# Mutating a minibinder against a helix-turn-helix regulator

The target, a helix-turn-helix transcriptional regulator from Hyphomicrobiales: MLRIIHHWCQQARMLDALPLLAEGRAILSVALDCGYDSPSAFGAVFRRSFGRPPGAYFRPPPVESVDRG

The starting design, a 92-residue minibinder: PPLSPEEREERRRAFLRIARPPVIEKARELAGLTLEEAEKFADLNLDSSLSKEQIRARYEQLAREAKSPAARMFILVSLPSKIRLAEKLAAQ

Backbone model:
């Protein structure tokens, strides 16, 4: 399978997150619904794609670091 | 504390206004969509009011109208995850 298609799939899932973040959903829930294993993985791809972390787009508190556990 | 429905809608609109330009730029960068194609893609991608059936029809139509094979493929590759997400949201 072409590497570009894998990249596009990853990016499409990232783009799917934006309307959910706009609704104020918790970052953990958005990351899981879009197929990421953790908020950290989602945040890293998001920052790489858009230049800033998802929390910077919306000011609700993130889920309380429980995801490290 | 929870936001009122009105405050939530205002924040949603403000967020989407900020998100639209980088979605347009990303679609153009990744797959060479024309500006017009990227604007249509961004509006579809960011519209949370569409049903699963509307999403499929609108993405498939946009892909049919795409001017390059890369643009067509990117739009079609974007559709399955969007449908899966729409199904998840409808079940909530």
């Amino acid at each position: 399978m072409l590497r570009i298609i894998h990249h596009w799939c990853q990016q499409a899932r990232m783009l799917d997150a934006l309307p959910l973040l706009a609704e104020g959903r918790a970052i953990l829930s958005v990351a899981l619904d879009c197929g990421y294993d953790s908020p950290s993985a989602f945040g890293a791809v998001f920052r790489r794609s858009f230049g800033r972390p998802p929390g910077a787009y919306f000011r609700p508190p993130p889920v309380e670091s429980v995801d490290r556990g | 504390p929870p936001l009122s429905p009105e405050e939530r809608e205002e924040r949603r609109r403000a967020f989407l206004r900020i998100a639209r330009p980088p979605v347009i730029e990303k679609a153009r960068e990744l797959a060479g969509l024309t500006l017009e194609e990227a604007e249509k893609f961004a509006d579809l991608n960011l519209d949370s009011s569409l049903s699963k059936e509307q999403i499929r029809a609108r993405y498939e139509q946009l892909a049919r109208e795409a001017k390059s094979p890369a643009a067509r493929m990117f739009i079609l590759v974007s559709l399955p995850s969007k449908i899966r997400l729409a199904e998840k949201l409808a079940a909530q």

The site is mostly helical. It runs along the target's Trp8, Leu15, Asp16, Leu18 and Ala22, and takes in the aromatic Phe50, Tyr57 and Phe58 as well as Asp33. The binder meets it with helices 1, 2 and 4.

Every structure and binding outcome here is predicted, and none is measured. Each candidate adds binder mutations to the best design so far, initially the starting design, and is compared with it.

## Arginine 11 to methionine, asparagine 45 to arginine, valine 77 to methionine

In the binder, Arg11 grazes target Phe58, Asn45 rests on target Leu15, and Val77 packs against target Trp8 and Cys9.

This candidate is expected to be a far weaker binder and is dropped. The model cannot place it confidently, so there are no contacts to explain the result or single out a mutation.

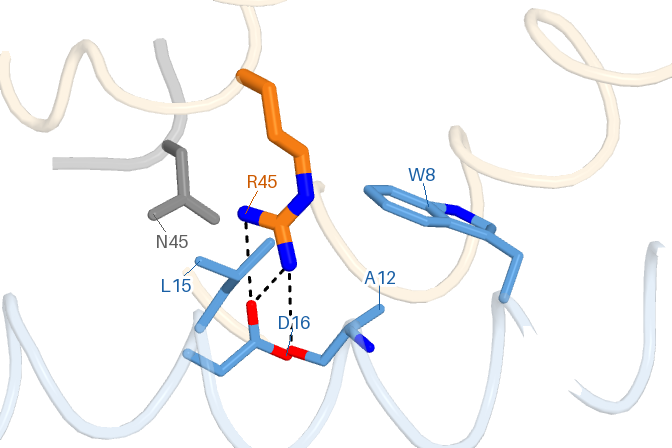
Asparagine 45 to arginine near target Trp8, Ala12, Leu15 and Asp16, with the old side chain gray, the new one orange and target residues blue. Only one of the repeated predictions is pictured each time, with dashes for its possible hydrogen bonds; the text counts only contacts that most of the models share.

## Arginine 11 to glutamine, proline 22 to leucine

Binder Arg11 only brushes target Phe58, while Pro22, within helix 1, lies against target Phe50.

The pair is expected to give a stronger binder, and both mutations are kept. Gln11 remains peripheral, but Leu22 reaches target Tyr57 as well as Phe50, and binder Lys26 gains target Leu15. Leucine plausibly covers the aromatic patch better and suits a helix better than proline, though its effect is not isolated.

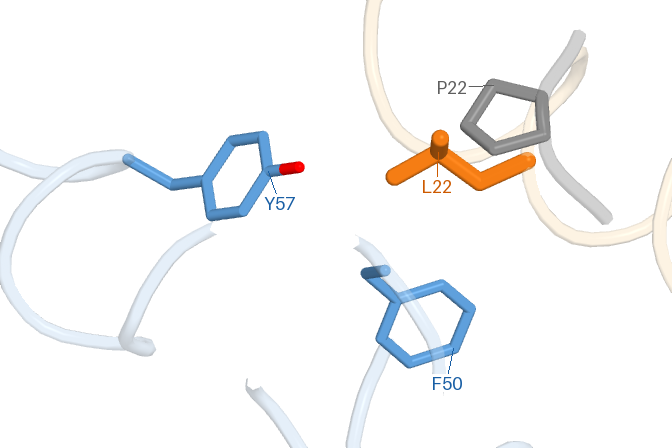
Proline 22 to leucine beside target Phe50 and Tyr57.

## Asparagine 45 to phenylalanine, leucine 46 to valine

On helix 2, Asn45 touches target Leu15, and Leu46 covers target Leu18 and Pro19.

A much weaker binder is expected, so neither mutation stays. Phe45 spreads over target Trp8, Ala12 and Leu15, while Val46 has no lasting contact. The binder shifts, and helix 1 loses packing on target Ala22. A bulky ring beside a shortened neighbor may tilt the interface.

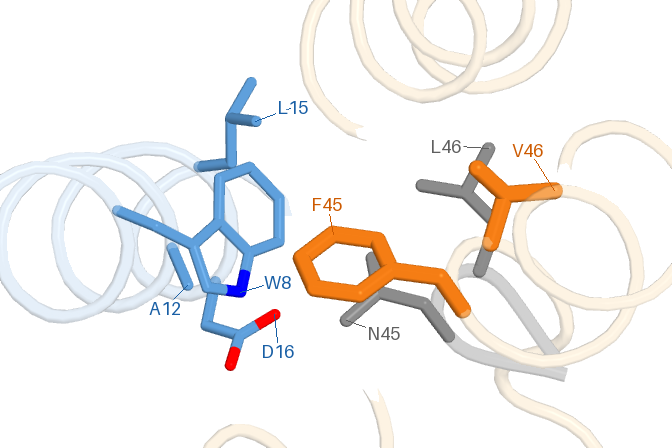
Asparagine 45 to phenylalanine and leucine 46 to valine, with the old binder laid onto the new pose, near target Trp8, Ala12, Leu15 and Asp16.

## Leucine 30 to tryptophan, leucine 46 to valine

Binder Leu30 packs against target Trp8 and Gln11, and its backbone hydrogen-bonds to Trp8. Leu46 sits on target Leu18 and Pro19.

This candidate is expected to bind far more weakly and is discarded. Trp30 keeps the hydrogen bond but trades packing on Trp8 for target Leu15 and Ser49. Val46 just grazes Pro19. One side chain seems too large for its place and the other too short.

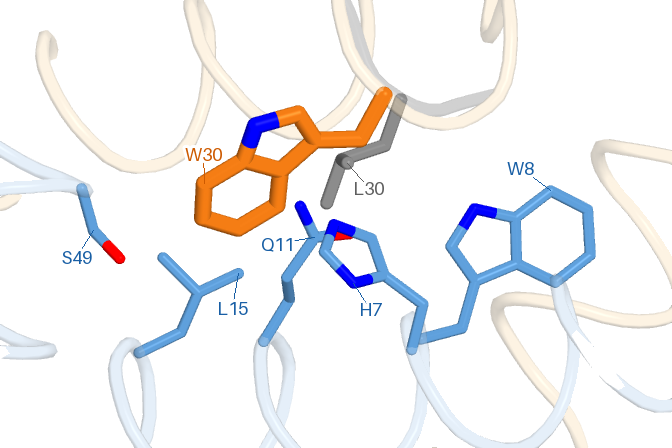
Leucine 30 to tryptophan among target His7, Trp8, Gln11, Leu15 and Ser49.

## Glutamine 11 to lysine, serine 81 to alanine

Binder Gln11 skims target Phe58, and Ser81 on helix 4 hydrogen-bonds to target Asp16.

Expected binding is about the same, and the best design so far stands. Lys11 makes no persistent contact. Ala81 gives up the hydrogen bond and leans on target Arg13, while binder Lys82 forms a salt bridge with Asp16, perhaps compensating.

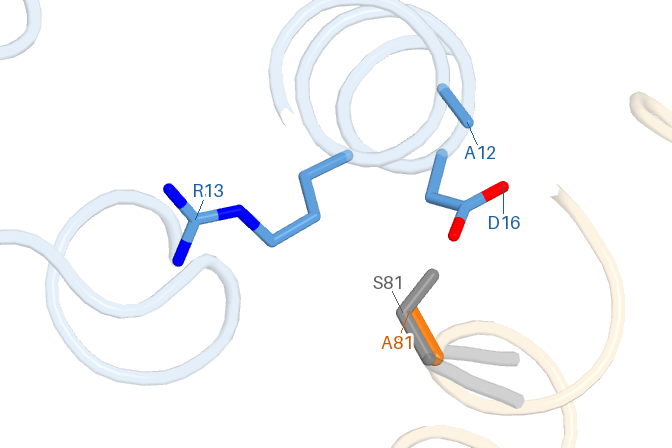
Serine 81 to alanine near target Ala12, Arg13 and Asp16.

## Phenylalanine 15 to glycine, asparagine 45 to arginine, serine 78 to alanine

Binder Phe15 packs widely, against target Leu18, Leu21, Ala22, Tyr57 and Phe58. Asn45 contacts target Leu15, and Ser78 brushes target Ala12.

The result is expected to be a stronger binder, and all three mutations carry forward. Gly15 and Ala78 hardly touch the target, but Arg45 forms a salt bridge with target Asp16 and a hydrogen bond to the backbone of Ala12. Binder Ile18 now reaches target Phe58, and binder Leu22 reaches target Leu18, so removing the ring may let helix 1 settle differently. Arg45 also appeared in the first candidate, a reminder that a grouped result cannot be assigned to one mutation.

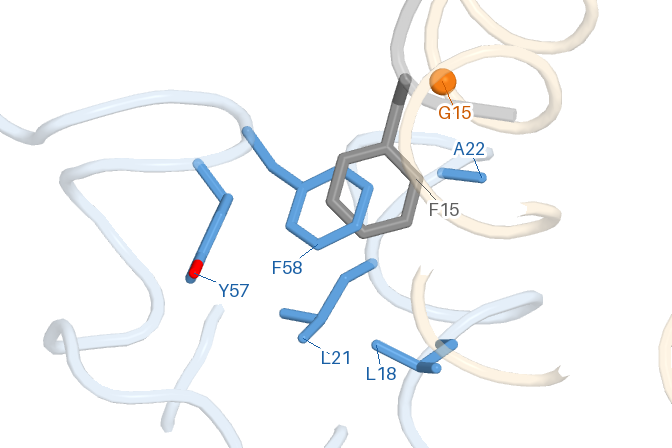
Phenylalanine 15 to glycine beside target Leu18, Leu21, Ala22, Tyr57 and Phe58.

## Leucine 22 to isoleucine, arginine 45 to glutamine, leucine 89 to arginine

Binder Leu22 spans target Leu18, Phe50 and Tyr57. Arg45 bonds to target Ala12 and Asp16, and Leu89 grazes target Leu20 and Arg25.

Together these are expected to weaken binding, and they are left behind. Ile22 loses Leu18. Gln45 packs on target Leu15 and keeps only a hydrogen bond to Asp16. Arg89 pairs with target Glu23 but sits near the like-charged Arg25. Lost packing and repulsion are both possible costs.

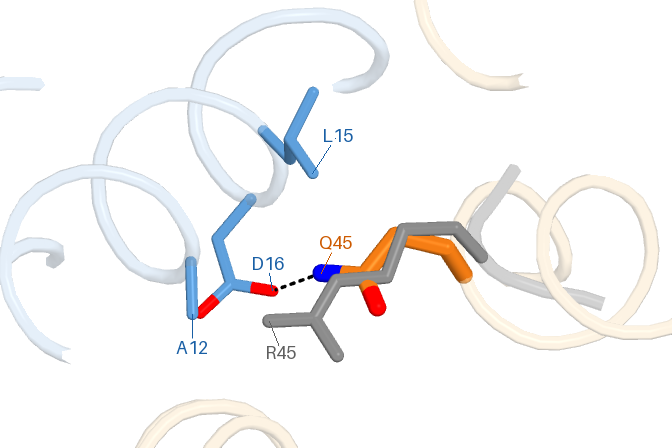
Arginine 45 to glutamine near target Ala12, Leu15 and Asp16.

## Glutamate 25 to aspartate, methionine 73 to glycine

Binder Glu25 has no regular partner on the target, whereas Met73 lies against target Trp8.

This candidate is expected to bind about equally well and is not adopted. Asp25 stays out of contact, and Gly73 barely reaches Trp8. The other binder residues around that ring may be enough to hold it.

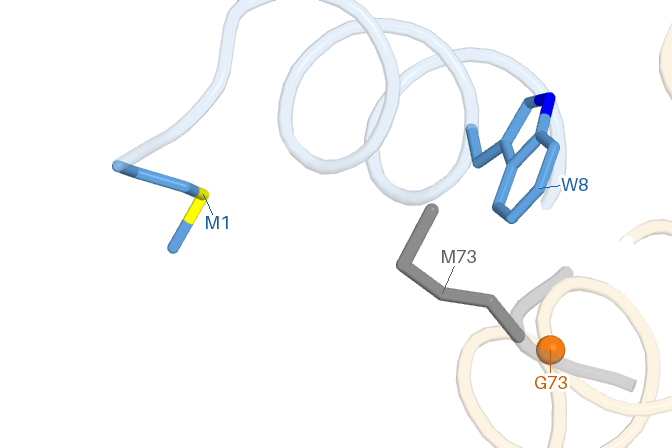
Methionine 73 to glycine near target Met1 and Trp8.

## Arginine 12 to lysine, lysine 26 to methionine

Binder Arg12 rests on target Glu23. Lys26 lies along target Leu15, Ser49 and Phe50 and hydrogen-bonds to the backbone of Ser49.

The prediction is a weaker binder, so both are rejected. Lys12 keeps the Glu23 contact. Met26 packs on target Gln11, Leu15 and Phe50 but loses Ser49. Methionine can mimic lysine's hydrocarbon stem but not its hydrogen-bonding tip, which may be the cost.

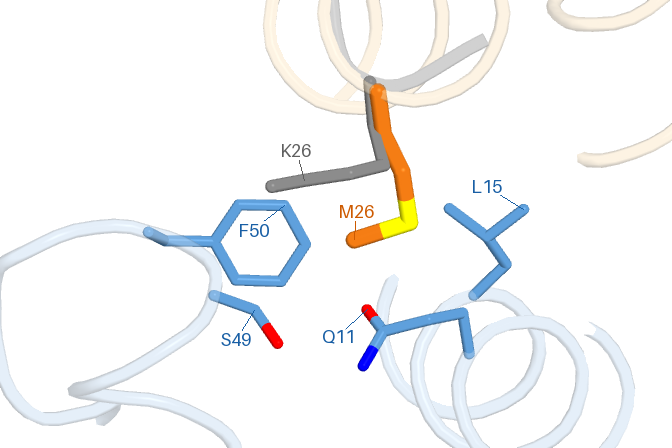
Lysine 26 to methionine among target Gln11, Leu15, Ser49 and Phe50.

## Arginine 45 to leucine, valine 77 to isoleucine

Binder Arg45 holds target Asp16 by a salt bridge and the Ala12 backbone by a hydrogen bond. Val77 touches target Trp8 and Cys9.

This candidate is expected to be a stronger binder and becomes the best design so far. Leu45 exchanges the polar bonds for packing on target Leu15, and Ile77's extra carbon reaches target Ile5. Binder Leu46 regains target Leu18, binder Lys82 makes a backbone hydrogen bond with target Asp16, and binder Leu89 meets target Asp33. Better hydrophobic fit seems to outweigh the salt bridge, though the two mutations cannot be separated.

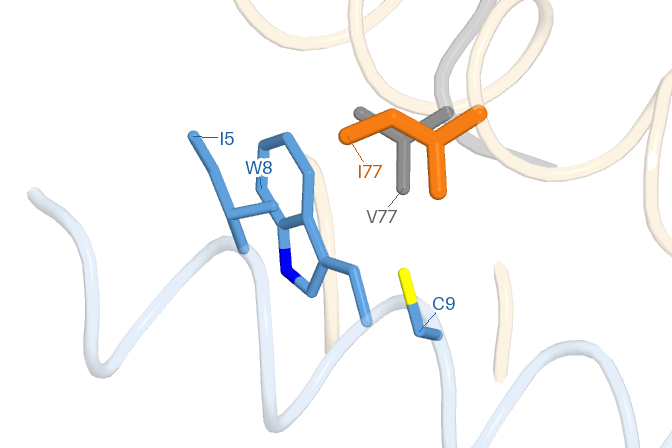
Valine 77 to isoleucine beside target Ile5, Trp8 and Cys9.

## Arginine 12 to isoleucine, lysine 26 to tyrosine

Binder Arg12 contacts target Glu23, while Lys26 packs on target Leu15, Ser49 and Phe50 and bonds to the Ser49 backbone.

Weaker binding is expected, and the pair is set aside. Ile12 only grazes target Ala22 and Glu23, and binder Lys82 loses its bond with target Asp16. Tyr26 keeps the packing and hydrogen-bonds to target Gln11 and Ser49, so its contacts do not explain the decline. Lysine's charge or flexibility may matter, or the cost may lie at position 12.

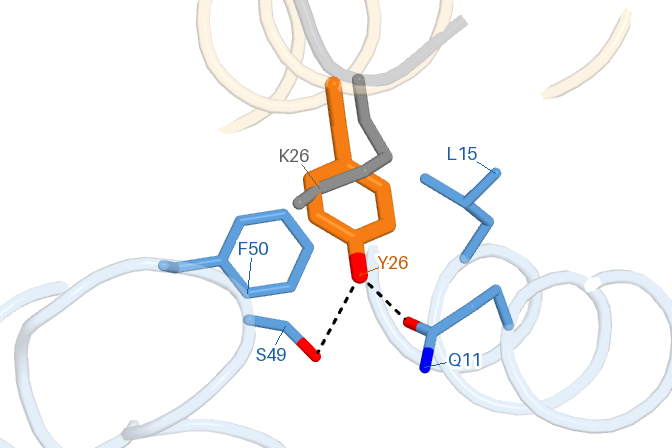
Lysine 26 to tyrosine among target Gln11, Leu15, Ser49 and Phe50.

## Proline 1 to histidine, glutamine 11 to valine

Binder Pro1 has no stable target contact, and Gln11 brushes target Ala22, Glu23, Gly24 and Arg59.

Expected binding hardly changes, and neither mutation is kept. His1 skims target Val66, and Val11 skims Ala22. Both positions are probably too peripheral to contribute much.

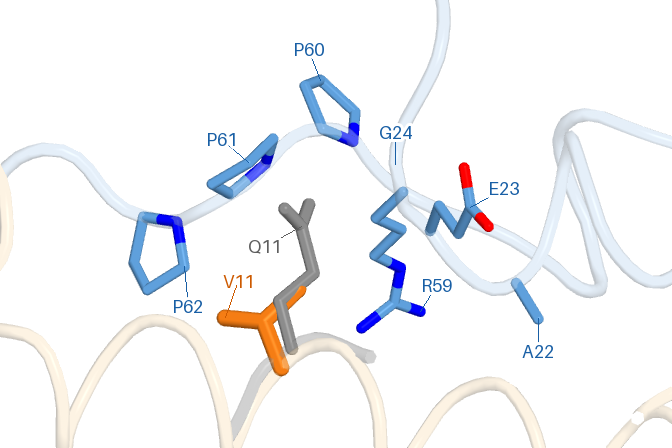
Glutamine 11 to valine near target Ala22, Glu23, Gly24, Arg59 and Pro60 to Pro62.

## Leucine 16 to phenylalanine, leucine 30 to arginine

Binder Leu16 sits on target Ala22. Leu30 packs against target His7, Trp8 and Gln11, with its backbone bond to Trp8.

This one is expected to be a weaker binder and is dropped. Phe16 and Arg30 only graze those partners, the hydrogen bond goes, and binder Val23 loses target Leu15. Leucine's compact, nonpolar shape probably fits these spots better.

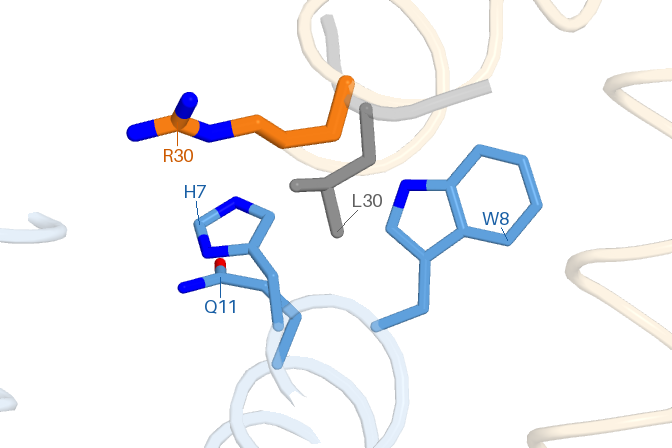
Leucine 30 to arginine near target His7, Trp8 and Gln11.

## Alanine 19 to valine, leucine 46 to isoleucine

Binder Ala19 touches target Phe58, and Leu46 covers target Leu18 and Pro19.

The candidate is expected to bind more weakly and goes no further. Val19 adds target Leu18, but binder Leu22 and Ile46 both lose it, and binder Ile18 loses Phe58. Valine may crowd its neighbors. Ile46 barely reaches Pro19, like valine before it, suggesting that branching near the backbone suits position 46 poorly.

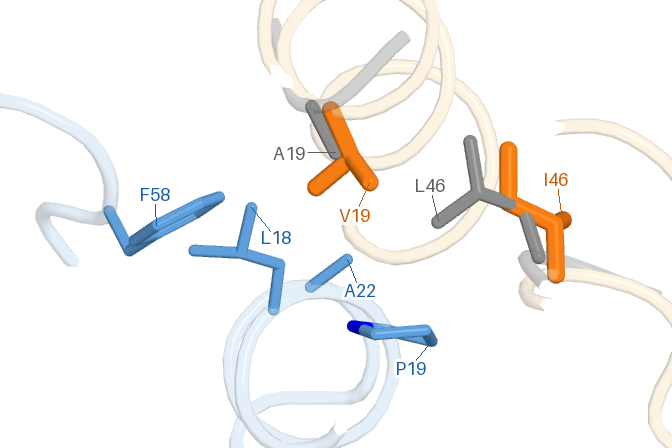
Alanine 19 to valine and leucine 46 to isoleucine near target Leu18, Pro19, Ala22 and Phe58.

## Leucine 16 to methionine, leucine 30 to phenylalanine

Binder Leu16 rests on target Ala22, and Leu30 nestles against target His7, Trp8 and Gln11.

A weaker binder is expected, so the best design so far is unchanged. Met16 keeps Ala22, but Phe30 loses both the packing and the hydrogen bond with Trp8. Binder Val23, Leu46 and Lys82 also lose contacts. Every replacement for Leu30 loosens packing on Trp8, making that a likely cause, although none is tested alone.

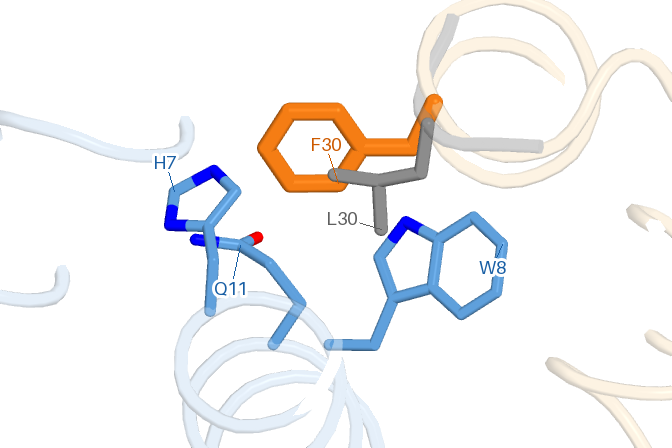
Leucine 30 to phenylalanine near target His7, Trp8 and Gln11.

## Phenylalanine 74 to methionine, leucine 85 to lysine

On helix 4, Phe74 packs against target Trp8, and Leu85 lies across target Asp16, Leu20 and Asp33.

This candidate is expected to be a far weaker binder and is rejected. Met74 still touches Trp8. Lys85 contacts Asp16 and hydrogen-bonds to the Asp33 backbone, but it loses Leu20 and forms no salt bridge. Binder Leu89 also loses Asp33. Position 85 may need a nonpolar side chain despite its acidic neighbors, and losing the ring at 74 could contribute.

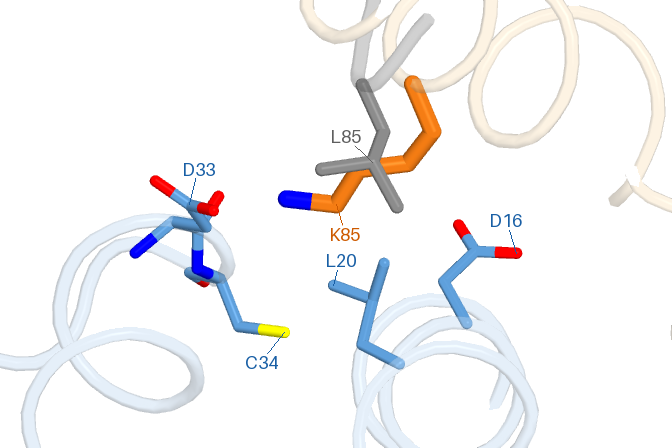
Leucine 85 to lysine among target Asp16, Leu20, Asp33 and Cys34.

## The final design and what the target wants

The best design overall comes from the candidate with arginine 45 to leucine and valine 77 to isoleucine: PPLSPEEREEQRRAGLRIARPLVIEKARELAGLTLEEAEKFADLLLDSSLSKEQIRARYEQLAREAKSPAARMFILIALPSKIRLAEKLAAQ

It differs from the start at Gln11, Gly15, Leu22, Leu45, Ala78 and Ile77. It is expected to be a far stronger binder than the starting design, and its interface is predicted with confidence.

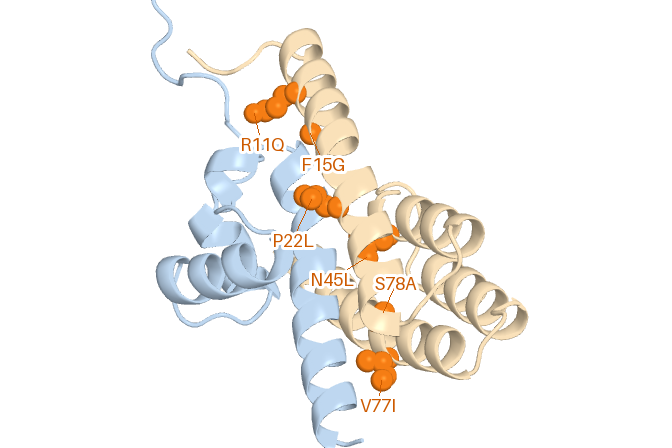
The final complex, with the target pale blue, the binder pale orange and side chains that differ from the start as orange spheres.

The predictions favor a largely hydrophobic interface built from medium-sized side chains, though the evidence comes from grouped mutations. Around target Trp8, they favor binder Leu30, Phe74 and Ile77. Target Leu15 is covered by binder Val23, Phe41 and Leu45, and target Leu18 and Pro19 by binder Leu46. The target's aromatic patch suits binder Ile18, Ala19 and Leu22, with no ring needed at position 15. Binder Lys26 supplies both packing and a hydrogen bond to target Ser49, while binder Leu85 covers target Leu20 amid polar contacts to Asp16 and Asp33.

Binder positions 1, 11, 25, 73 and 81 appear tolerant of the changes tried. The predictions argue against rings or arginine at 30, valine or isoleucine at 46, phenylalanine at 45, replacing Lys26, and lysine at 85.